Researcher: The target is 8-oxo-dGTP diphosphatase from Prolixibacteraceae, and the binder is a 94-residue minibinder.

Target sequence: MIEVSCAIILKDSQILAVQRGPESSHPWKWEFPGGKIHTDETAAQCIIREIEEELQIRIEVQKQLESIEFDYGSKLIRLIPFICKIASGDIILTEHVAKYWFSFGQWQAIDWSGADYELILKNEESIRMETRLE

Starting design: SPEEEELRRKLEEVIEALAKFAKHLSEEALEKLRSIEKYKSASEIMIQLFRFVGDNAKKLSKEAEEVAQKLSEIQDSATLEDLREIIRRVLSLV

This is the structural model for those sequences.
């Protein structure tokens, strides 16, 4: 099983979604940014590293939500989500083709990758609560 | 004002990019673009425009990528009527 971290980044009661590029396995689908957890790092350390690489910002991890397991055919992954806030910097996309800040009530209209859709379903109430506390 | 001029320039860049992309599309796809104007909020139109680009990007990945990038740049400033005008103008050019 491959473990993957992702960041649910909150700002002004909105959440960041990013769009996968044409060369990816599910091109043009939307996701939360993140990546594979390396040997000798925690899931939280992983997401801080991945976000700096992909978005060129520093984030602060607020809390971990419930993980999911997703089977994409060749391998089973465990997707581990973190609620995050931007600590510094302005987003510069290095890997994704677009970004969008959405209000949680509209999440189902976004064309999510399958794993991210299931992640939101699993954590729907927790994510909604976190956007209200902002 | 400088902020109004910058937004107008970015809206024109979106119109140009989207028209360049849409000129390659079928009449069926252009009808879907026309239907997006009917949504009642800016956020709904933005989400549907991103879906439209993704759904029609096959063999047009460079054009689609430019549209997606330009759409991202106007999210914070474009009004509902700005987005409807983008759609109307693009359809008039194709």
């Amino acid at each position: 099983m491959i473990e993957v971290s992702c960041a649910i980044i909150l700002k002004d009661s909105q959440i960041l979604a990013v769009q996968r590029g044409p060369e990816s396995s599910h091109p043009w689908k939307w996701e939360f940014p993140g990546g594979k957890i390396h040997t000798d790092e925690t899931a939280a350390q992983c997401i801080i590293r991945e976000i700096e690489e992909e978005l060129q910002i520093r984030i602060e991890v607020q809390k971990q939500l419930e993980s999911i397991e997703f089977d994409y055919g060749s391998k089973l992954i465990r997707l581990i989500p973190f609620i995050c806030k931007i600590a510094s910097g302005d987003i510069i996309l290095t890997e994704h083709v677009a970004k969008y800040w959405f209000s949680f009530g509209q999440w189902q209209a976004i064309d999510w990758s399958g794993a991210d859709y299931e992640l939101i379903l699993k954590n729907e109430e927790s994510i909604r609560m976190e956007t209200r506390l902002e | 004002s400088p902020e109004e001029e910058e937004l107008r320039r970015k809206l024109e860049e979106v119109i140009e990019a989207l028209a360049k992309f849409a000129k390659h599309l079928s009449e069926e796809a252009l009808e879907k673009l026309r239907s997006i104007e009917k949504y009642k909020s800016a956020s709904e139109i933005m989400i549907q425009l991103f879906r439209f680009v993704g759904d029609n990007a096959k063999k047009l990945s460079k054009e689609a990528e430019e549209v997606a990038q330009k759409l991202s740049e106007i999210q914070d400033s474009a009004t509902l009527e700005d987005l409807r005008e983008i759609i109307r103008r693009v359809l008039s050019l194709v």

How does this design sit on the target?

Modeller: These structures and outcomes are model predictions, so experiments could show different effects on binding. The binder uses its third and fourth helices. On helix 3, M46, I47 and F50 gather around target Y100, with F50 also reaching target W30. Binder S43 hydrogen-bonds to target Q106, while binder R51 bonds to the backbone of target A109 and forms a salt bridge with target D111.

Binder A57, in the connecting loop, joins A64 and E65 of helix 4 against target W28. Farther along that helix, S72 and Q75 hydrogen-bond to the backbone of a target strand, at K99 and W101 respectively. This design is the first reference, against which mutations are compared.

Researcher: Binder I47 rests against target Y100, Q106, A109 and I110. What does I47->A do?

Modeller: It is computed to be strongly unfavorable, and the reference stays. The binder can no longer be placed reliably. Alanine keeps only a methyl group, so it probably leaves a largely nonpolar patch of the target unfilled.

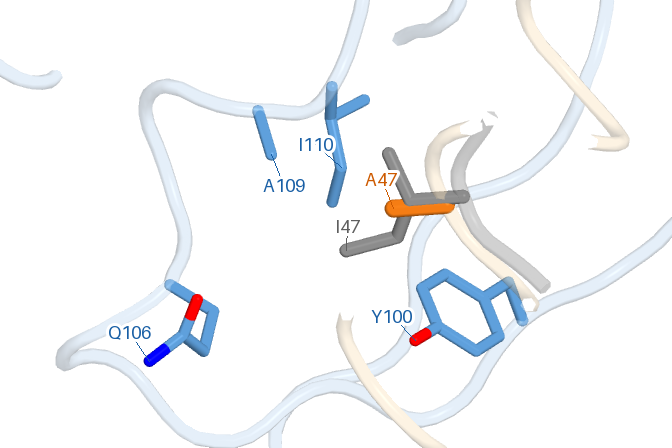
I47->A beside target Y100, Q106, A109 and I110, with the old side chain in gray, the new one in orange and target residues in blue. Only one of the repeated predictions is pictured each time, with dashes for its possible hydrogen bonds; the text follows the consensus of the predictions, so the two can differ.

Researcher: G54, on helix 3, only grazes target W28. How does G54->L fare?

Modeller: This mutation is computed to be highly unfavorable and is dropped. No dependable binding arrangement emerges. Glycine lets a helix approach a surface closely, and leucine likely needs more room than there is beside the target's tryptophan.

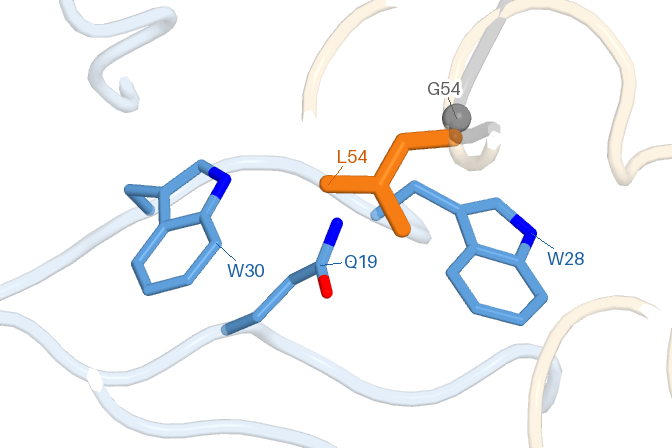
G54->L laid onto the earlier design's pose, with target Q19, W28 and W30.

Researcher: Binder S72 hydrogen-bonds to the backbone of target K99. What about S72->N?

Modeller: The change is computed to be unfavorable, so serine stays. Asparagine keeps that bond and adds contact with target A98. However, binder Q75 loses both its bond and its packing with target W101, bonding to the target's K99 backbone instead. The larger residue seems to disturb how this end of helix 4 meets the strand.

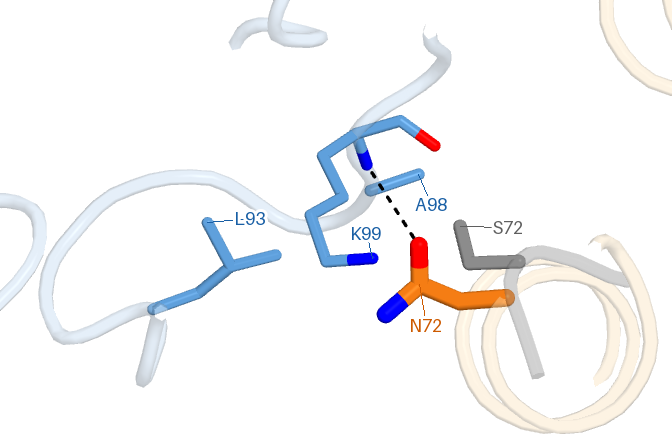
S72->N with target L93, A98 and K99.

Researcher: Back at I47, which touches target Y100, Q106, A109 and I110, what comes of I47->L?

Modeller: It is computed to be neutral, leaving the reference unchanged. Leucine still meets target Y100, Q106 and I110, though not A109. Its similar nonpolar bulk apparently does the same job despite the different branching.

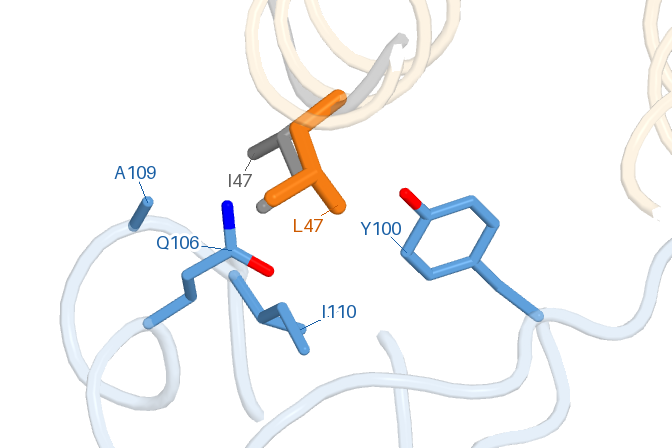
I47->L among target Y100, Q106, A109 and I110.

Researcher: A64, on helix 4, lies against target W28. What happens with A64->I?

Modeller: Isoleucine is computed to be very unfavorable there and is not kept. The binder's position becomes uncertain. Alanine already reaches the ring, so a larger, branched side chain plausibly pushes the helix away.

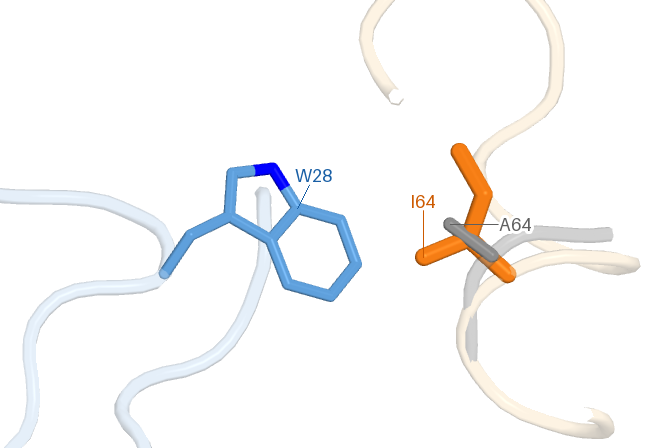
A64->I next to target W28.

Researcher: And G54->V, at the glycine that just brushes target W28?

Modeller: That is computed to be strongly unfavorable, with no trustworthy placement of the binder, so glycine remains. Valine is smaller than leucine, but it branches right next to the backbone, which probably crowds this spot and also suits a helix poorly.

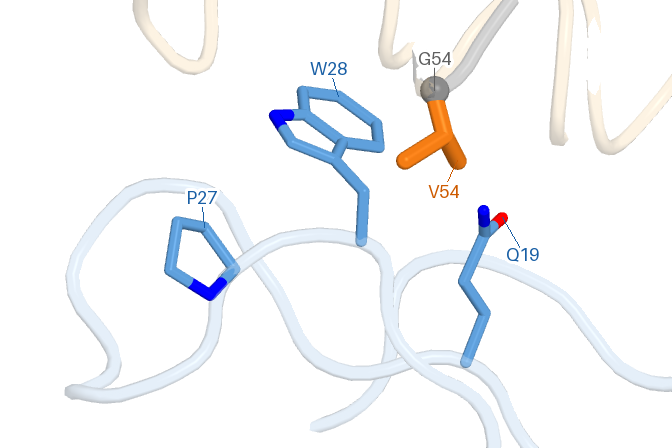
G54->V laid onto the earlier design's pose, with target Q19, P27 and W28.

Researcher: D76, in the loop after helix 4, has no consistent contact with the target. What does D76->E give?

Modeller: The mutation is computed to be favorable, and this design becomes the reference. Glutamate comes into light contact with target K11, K99 and W101. Its extra methylene may carry the negative charge nearer to those lysines, although such faint contacts make the explanation tentative.

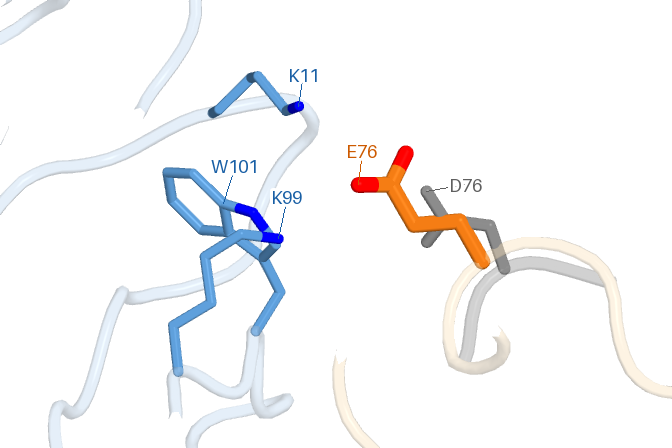
D76->E with target K11, K99 and W101.

Researcher: Binder A68 lightly touches target Q19, V97 and A98. How does A68->Q compare?

Modeller: It is computed to be unfavorable, and alanine is retained. Glutamine lies against target Q19 and hydrogen-bonds to it, while binder S72 gains packing with target K99 and binder E76 with target W101. These gains don't explain the result. One possibility is that shielding a polar amide from water costs more than its bond repays.

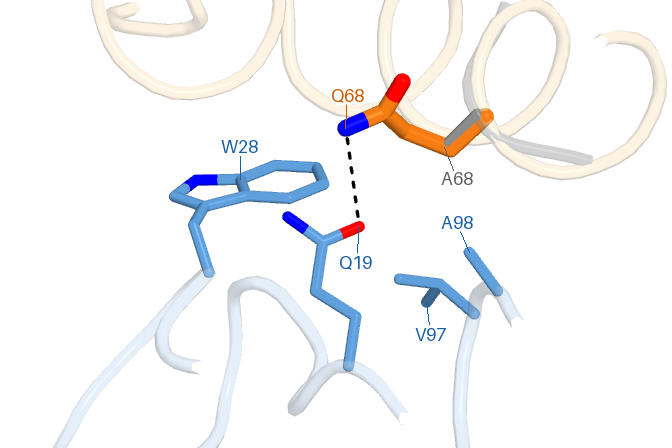
A68->Q with target Q19, W28, V97 and A98.

Researcher: What about G54->A, again at the glycine skimming target W28?

Modeller: Alanine is computed to be favorable, giving a new reference that also carries E76. The methyl group settles against target W28, and binder E76 now rests on target W101. Binder R51 loses its packing and salt bridge with target D111, but binder D55 also ceases to be near that like charge. The gap probably fits a methyl but not valine or leucine, and alanine should also steady the helix better than glycine.

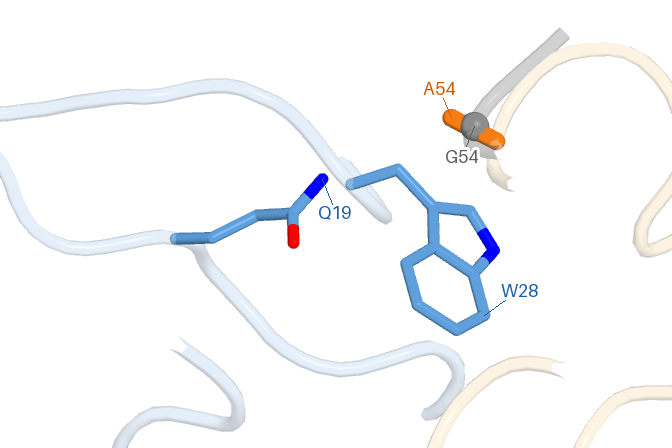
G54->A beside target Q19 and W28.

Researcher: In this reference, S72 sits against target A98 and K99 and bonds to the latter's backbone. What does S72->W do?

Modeller: It is computed to be highly unfavorable and is discarded. Tryptophan touches target L93, A98 and K99, and binder I47 picks up contact with target Q106, but the backbone bond at position 72 disappears. Binder E76 also loses the salt bridge to target K11 that it has in the reference, along with its W101 contact. The large ring likely shifts the end of the helix.

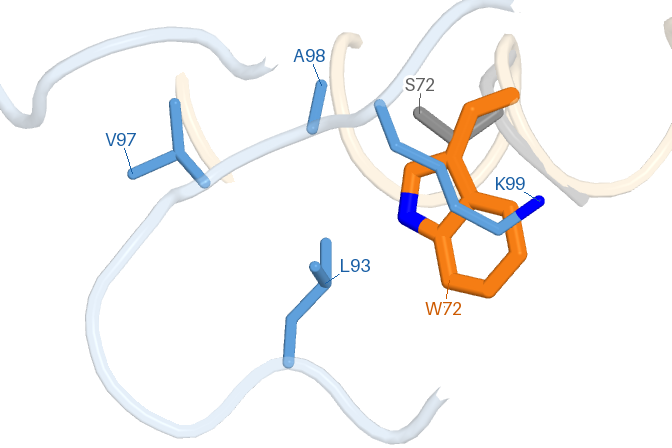
S72->W with target L93, V97, A98 and K99.

Researcher: S61, early in helix 4, contacts target P22. What is the outcome of S61->M?

Modeller: Methionine is computed to be very unfavorable, so the reference holds. It finds no lasting partner on the target. Binder K58 gains contact with target W28, but binder A64 leaves that ring, binder E65 leaves target P22, and binder S43 loses a backbone hydrogen bond with target Y100. Such scattered losses suggest that the longer side chain changes how the whole binder sits.

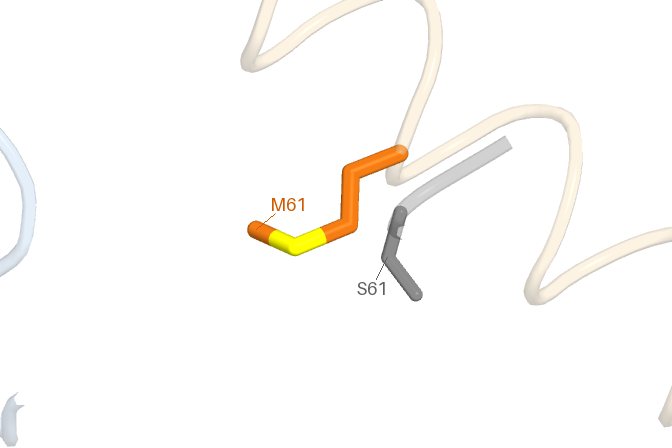
S61->M, with the old binder laid onto the new pose and no target residue close enough to draw.

Researcher: Binder E44 makes only glancing contact with target Q106. What about E44->D?

Modeller: The swap is computed to be neutral and is not carried forward. Aspartate hydrogen-bonds to target Q106, binder I47 gains contact with the same residue, and binder E76 forms a salt bridge with target K99. These polar additions may bring little because water competes for the same groups.

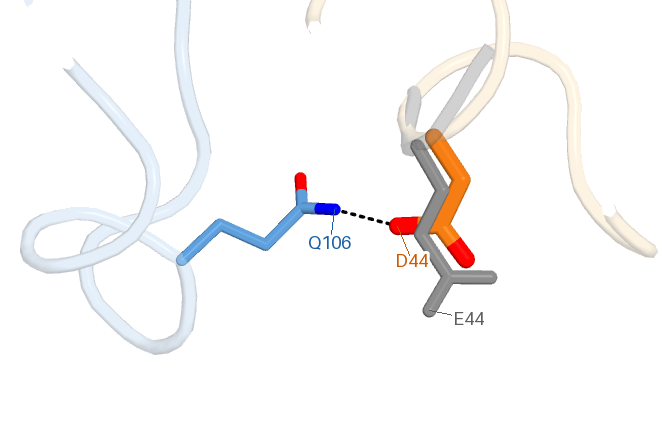
E44->D near target Q106.

Researcher: Binder E65 lies across target P22, W28 and V97. How does E65->W do?

Modeller: It is computed to make little difference, so glutamate stays. Tryptophan keeps contact with target P22 and V97 but not W28. The position seems to have room for bulk without rewarding it, and the negative charge appears dispensable.

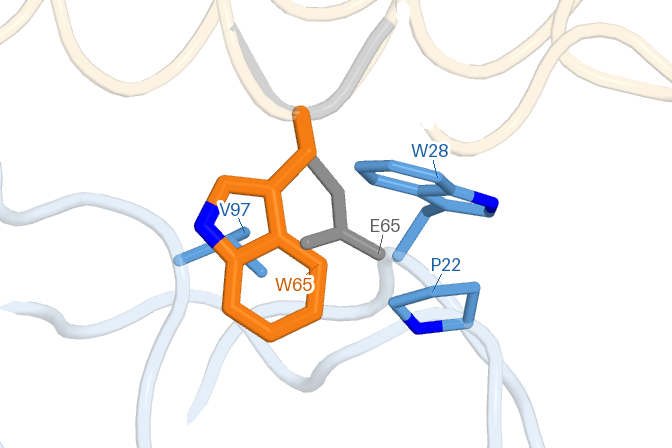
E65->W with target P22, W28 and V97.

Researcher: Binder E76 pairs with target K11 and leans on target W101. What follows from E76->Q?

Modeller: The effect is computed to be neutral, and the reference keeps E76. Glutamine retains the W101 contact and trades the salt bridge for a hydrogen bond to target Q14. With aspartate, glutamate and glutamine all compared, reach appears to matter more here than charge.

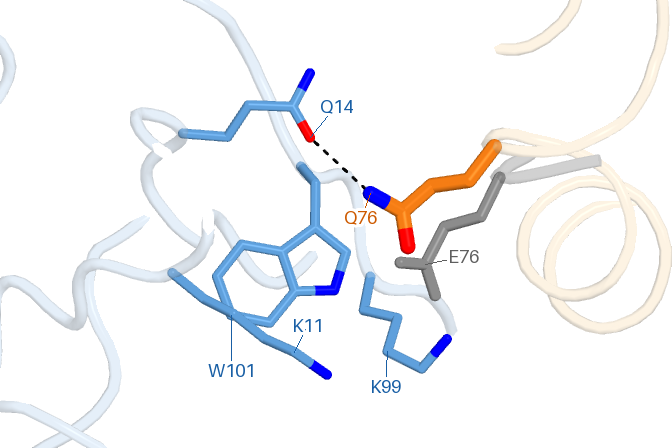
E76->Q with target K11, Q14, K99 and W101.

Researcher: Returning to S72, with its packing against target A98 and K99 and its backbone bond, what does S72->Y do?

Modeller: Tyrosine is computed to be strongly unfavorable and is set aside. No convincing pose is found. Although it has a hydroxyl like serine, that group sits at the far end of a ring that is probably too big for the site.

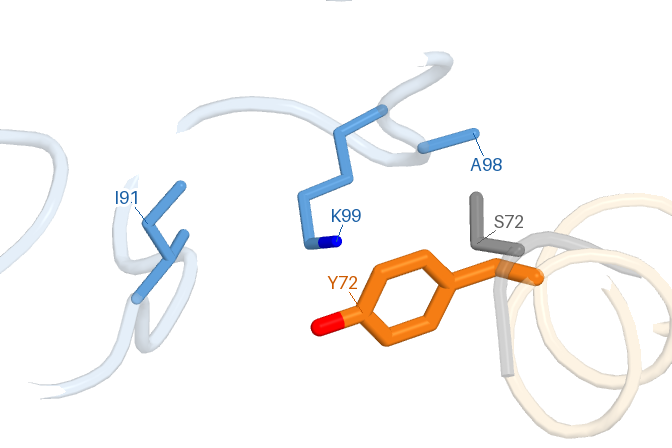
S72->Y with target I91, A98 and K99.

Researcher: Binder Q75 touches target Y100 and bonds to the backbone of target W101. And Q75->H?

Modeller: This one is computed to be about neutral, so glutamine remains. Histidine preserves both interactions and adds contact with target K99. Its ring nitrogens can donate or accept hydrogen bonds, which likely lets it stand in for the amide.

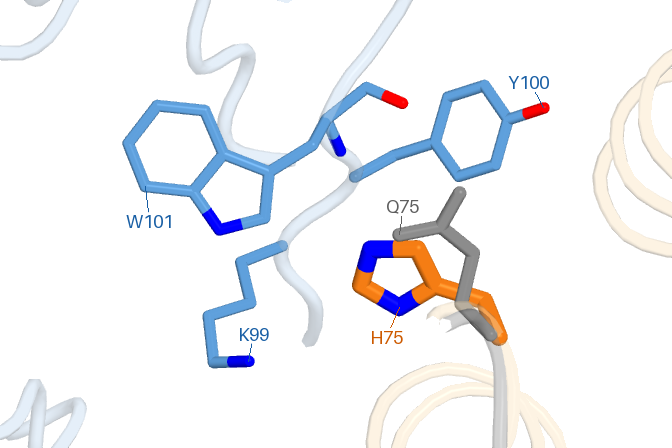
Q75->H along target K99, Y100 and W101.

Researcher: In the current reference, I47 meets target Y100 and A109. What does I47->T give?

Modeller: It is computed to be highly unfavorable, and isoleucine stays. The binder lacks a well-defined position. Threonine branches like isoleucine but is smaller and polar. Together with alanine and leucine, it suggests that nonpolar volume counts for more than branching.

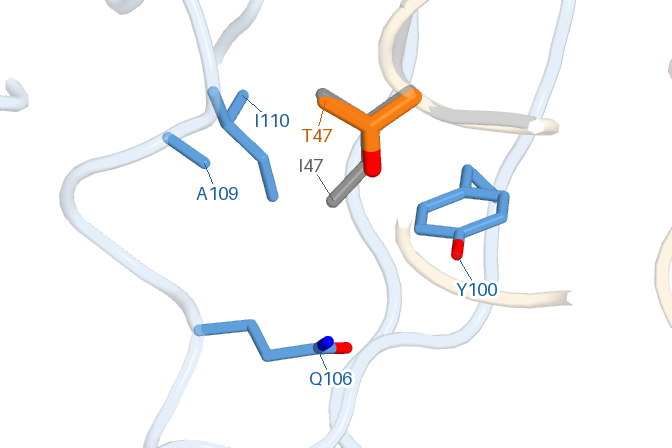
I47->T laid onto the earlier design's pose, with target Y100, Q106, A109 and I110.

Researcher: What about S72->F, replacing the serine that touches target A98 and bonds to the K99 backbone?

Modeller: Phenylalanine is computed to be very unfavorable, leaving the reference as it is. The binder cannot be positioned with confidence. This side chain is bulky and cannot form serine's hydrogen bond. Since asparagine keeps the bond and still fares worse, limited space is the likeliest common cause at this position.

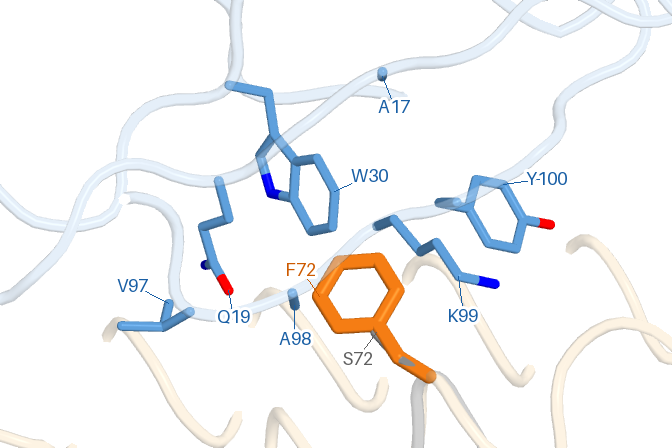
S72->F laid onto the earlier design's pose, with nearby target residues including V97, A98, K99 and Y100.

Researcher: Which design is best overall?

Modeller: The one carrying D76->E and G54->A. It is computed to be favorable relative to the start, and its interface is predicted with confidence.

Final design: SPEEEELRRKLEEVIEALAKFAKHLSEEALEKLRSIEKYKSASEIMIQLFRFVADNAKKLSKEAEEVAQKLSEIQESATLEDLREIIRRVLSLV

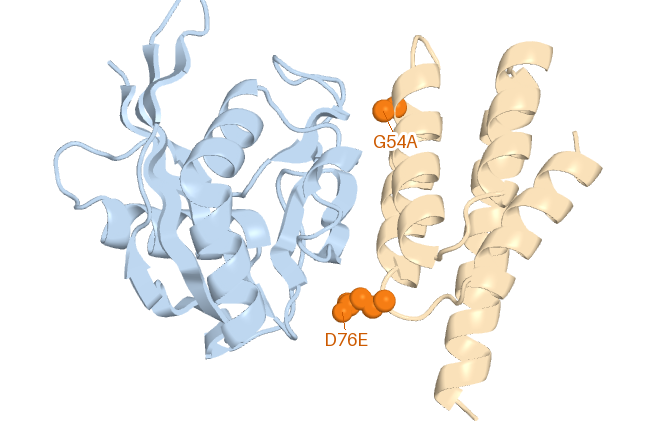
The whole final complex, with the target in pale blue, the binder in pale orange and the side chains that differ from the start as orange spheres.

Researcher: What does this target want from a binder?

Modeller: The predictions favor nonpolar cover around target Y100, with isoleucine or leucine at binder position 47 rather than something small or polar. Binder M46 and F50 share that patch, though their contributions are untested. Around target W28 and P22, small residues are favored: alanine at binder positions 54 and 64, and serine at 61.

Along the target strand from K99 to W101, the predictions favor backbone hydrogen bonds from a compact serine at binder position 72 and glutamine or histidine at 75, followed by glutamate or glutamine at 76 to reach target W101. Binder positions 44 and 65 accept the replacements tried without predicted gain.

The main thing to avoid is bulk where the helices lie close to the target, especially at binder positions 54, 61, 64 and 72. Even a new hydrogen bond, as with glutamine in place of alanine at binder position 68, can come with a less favorable prediction.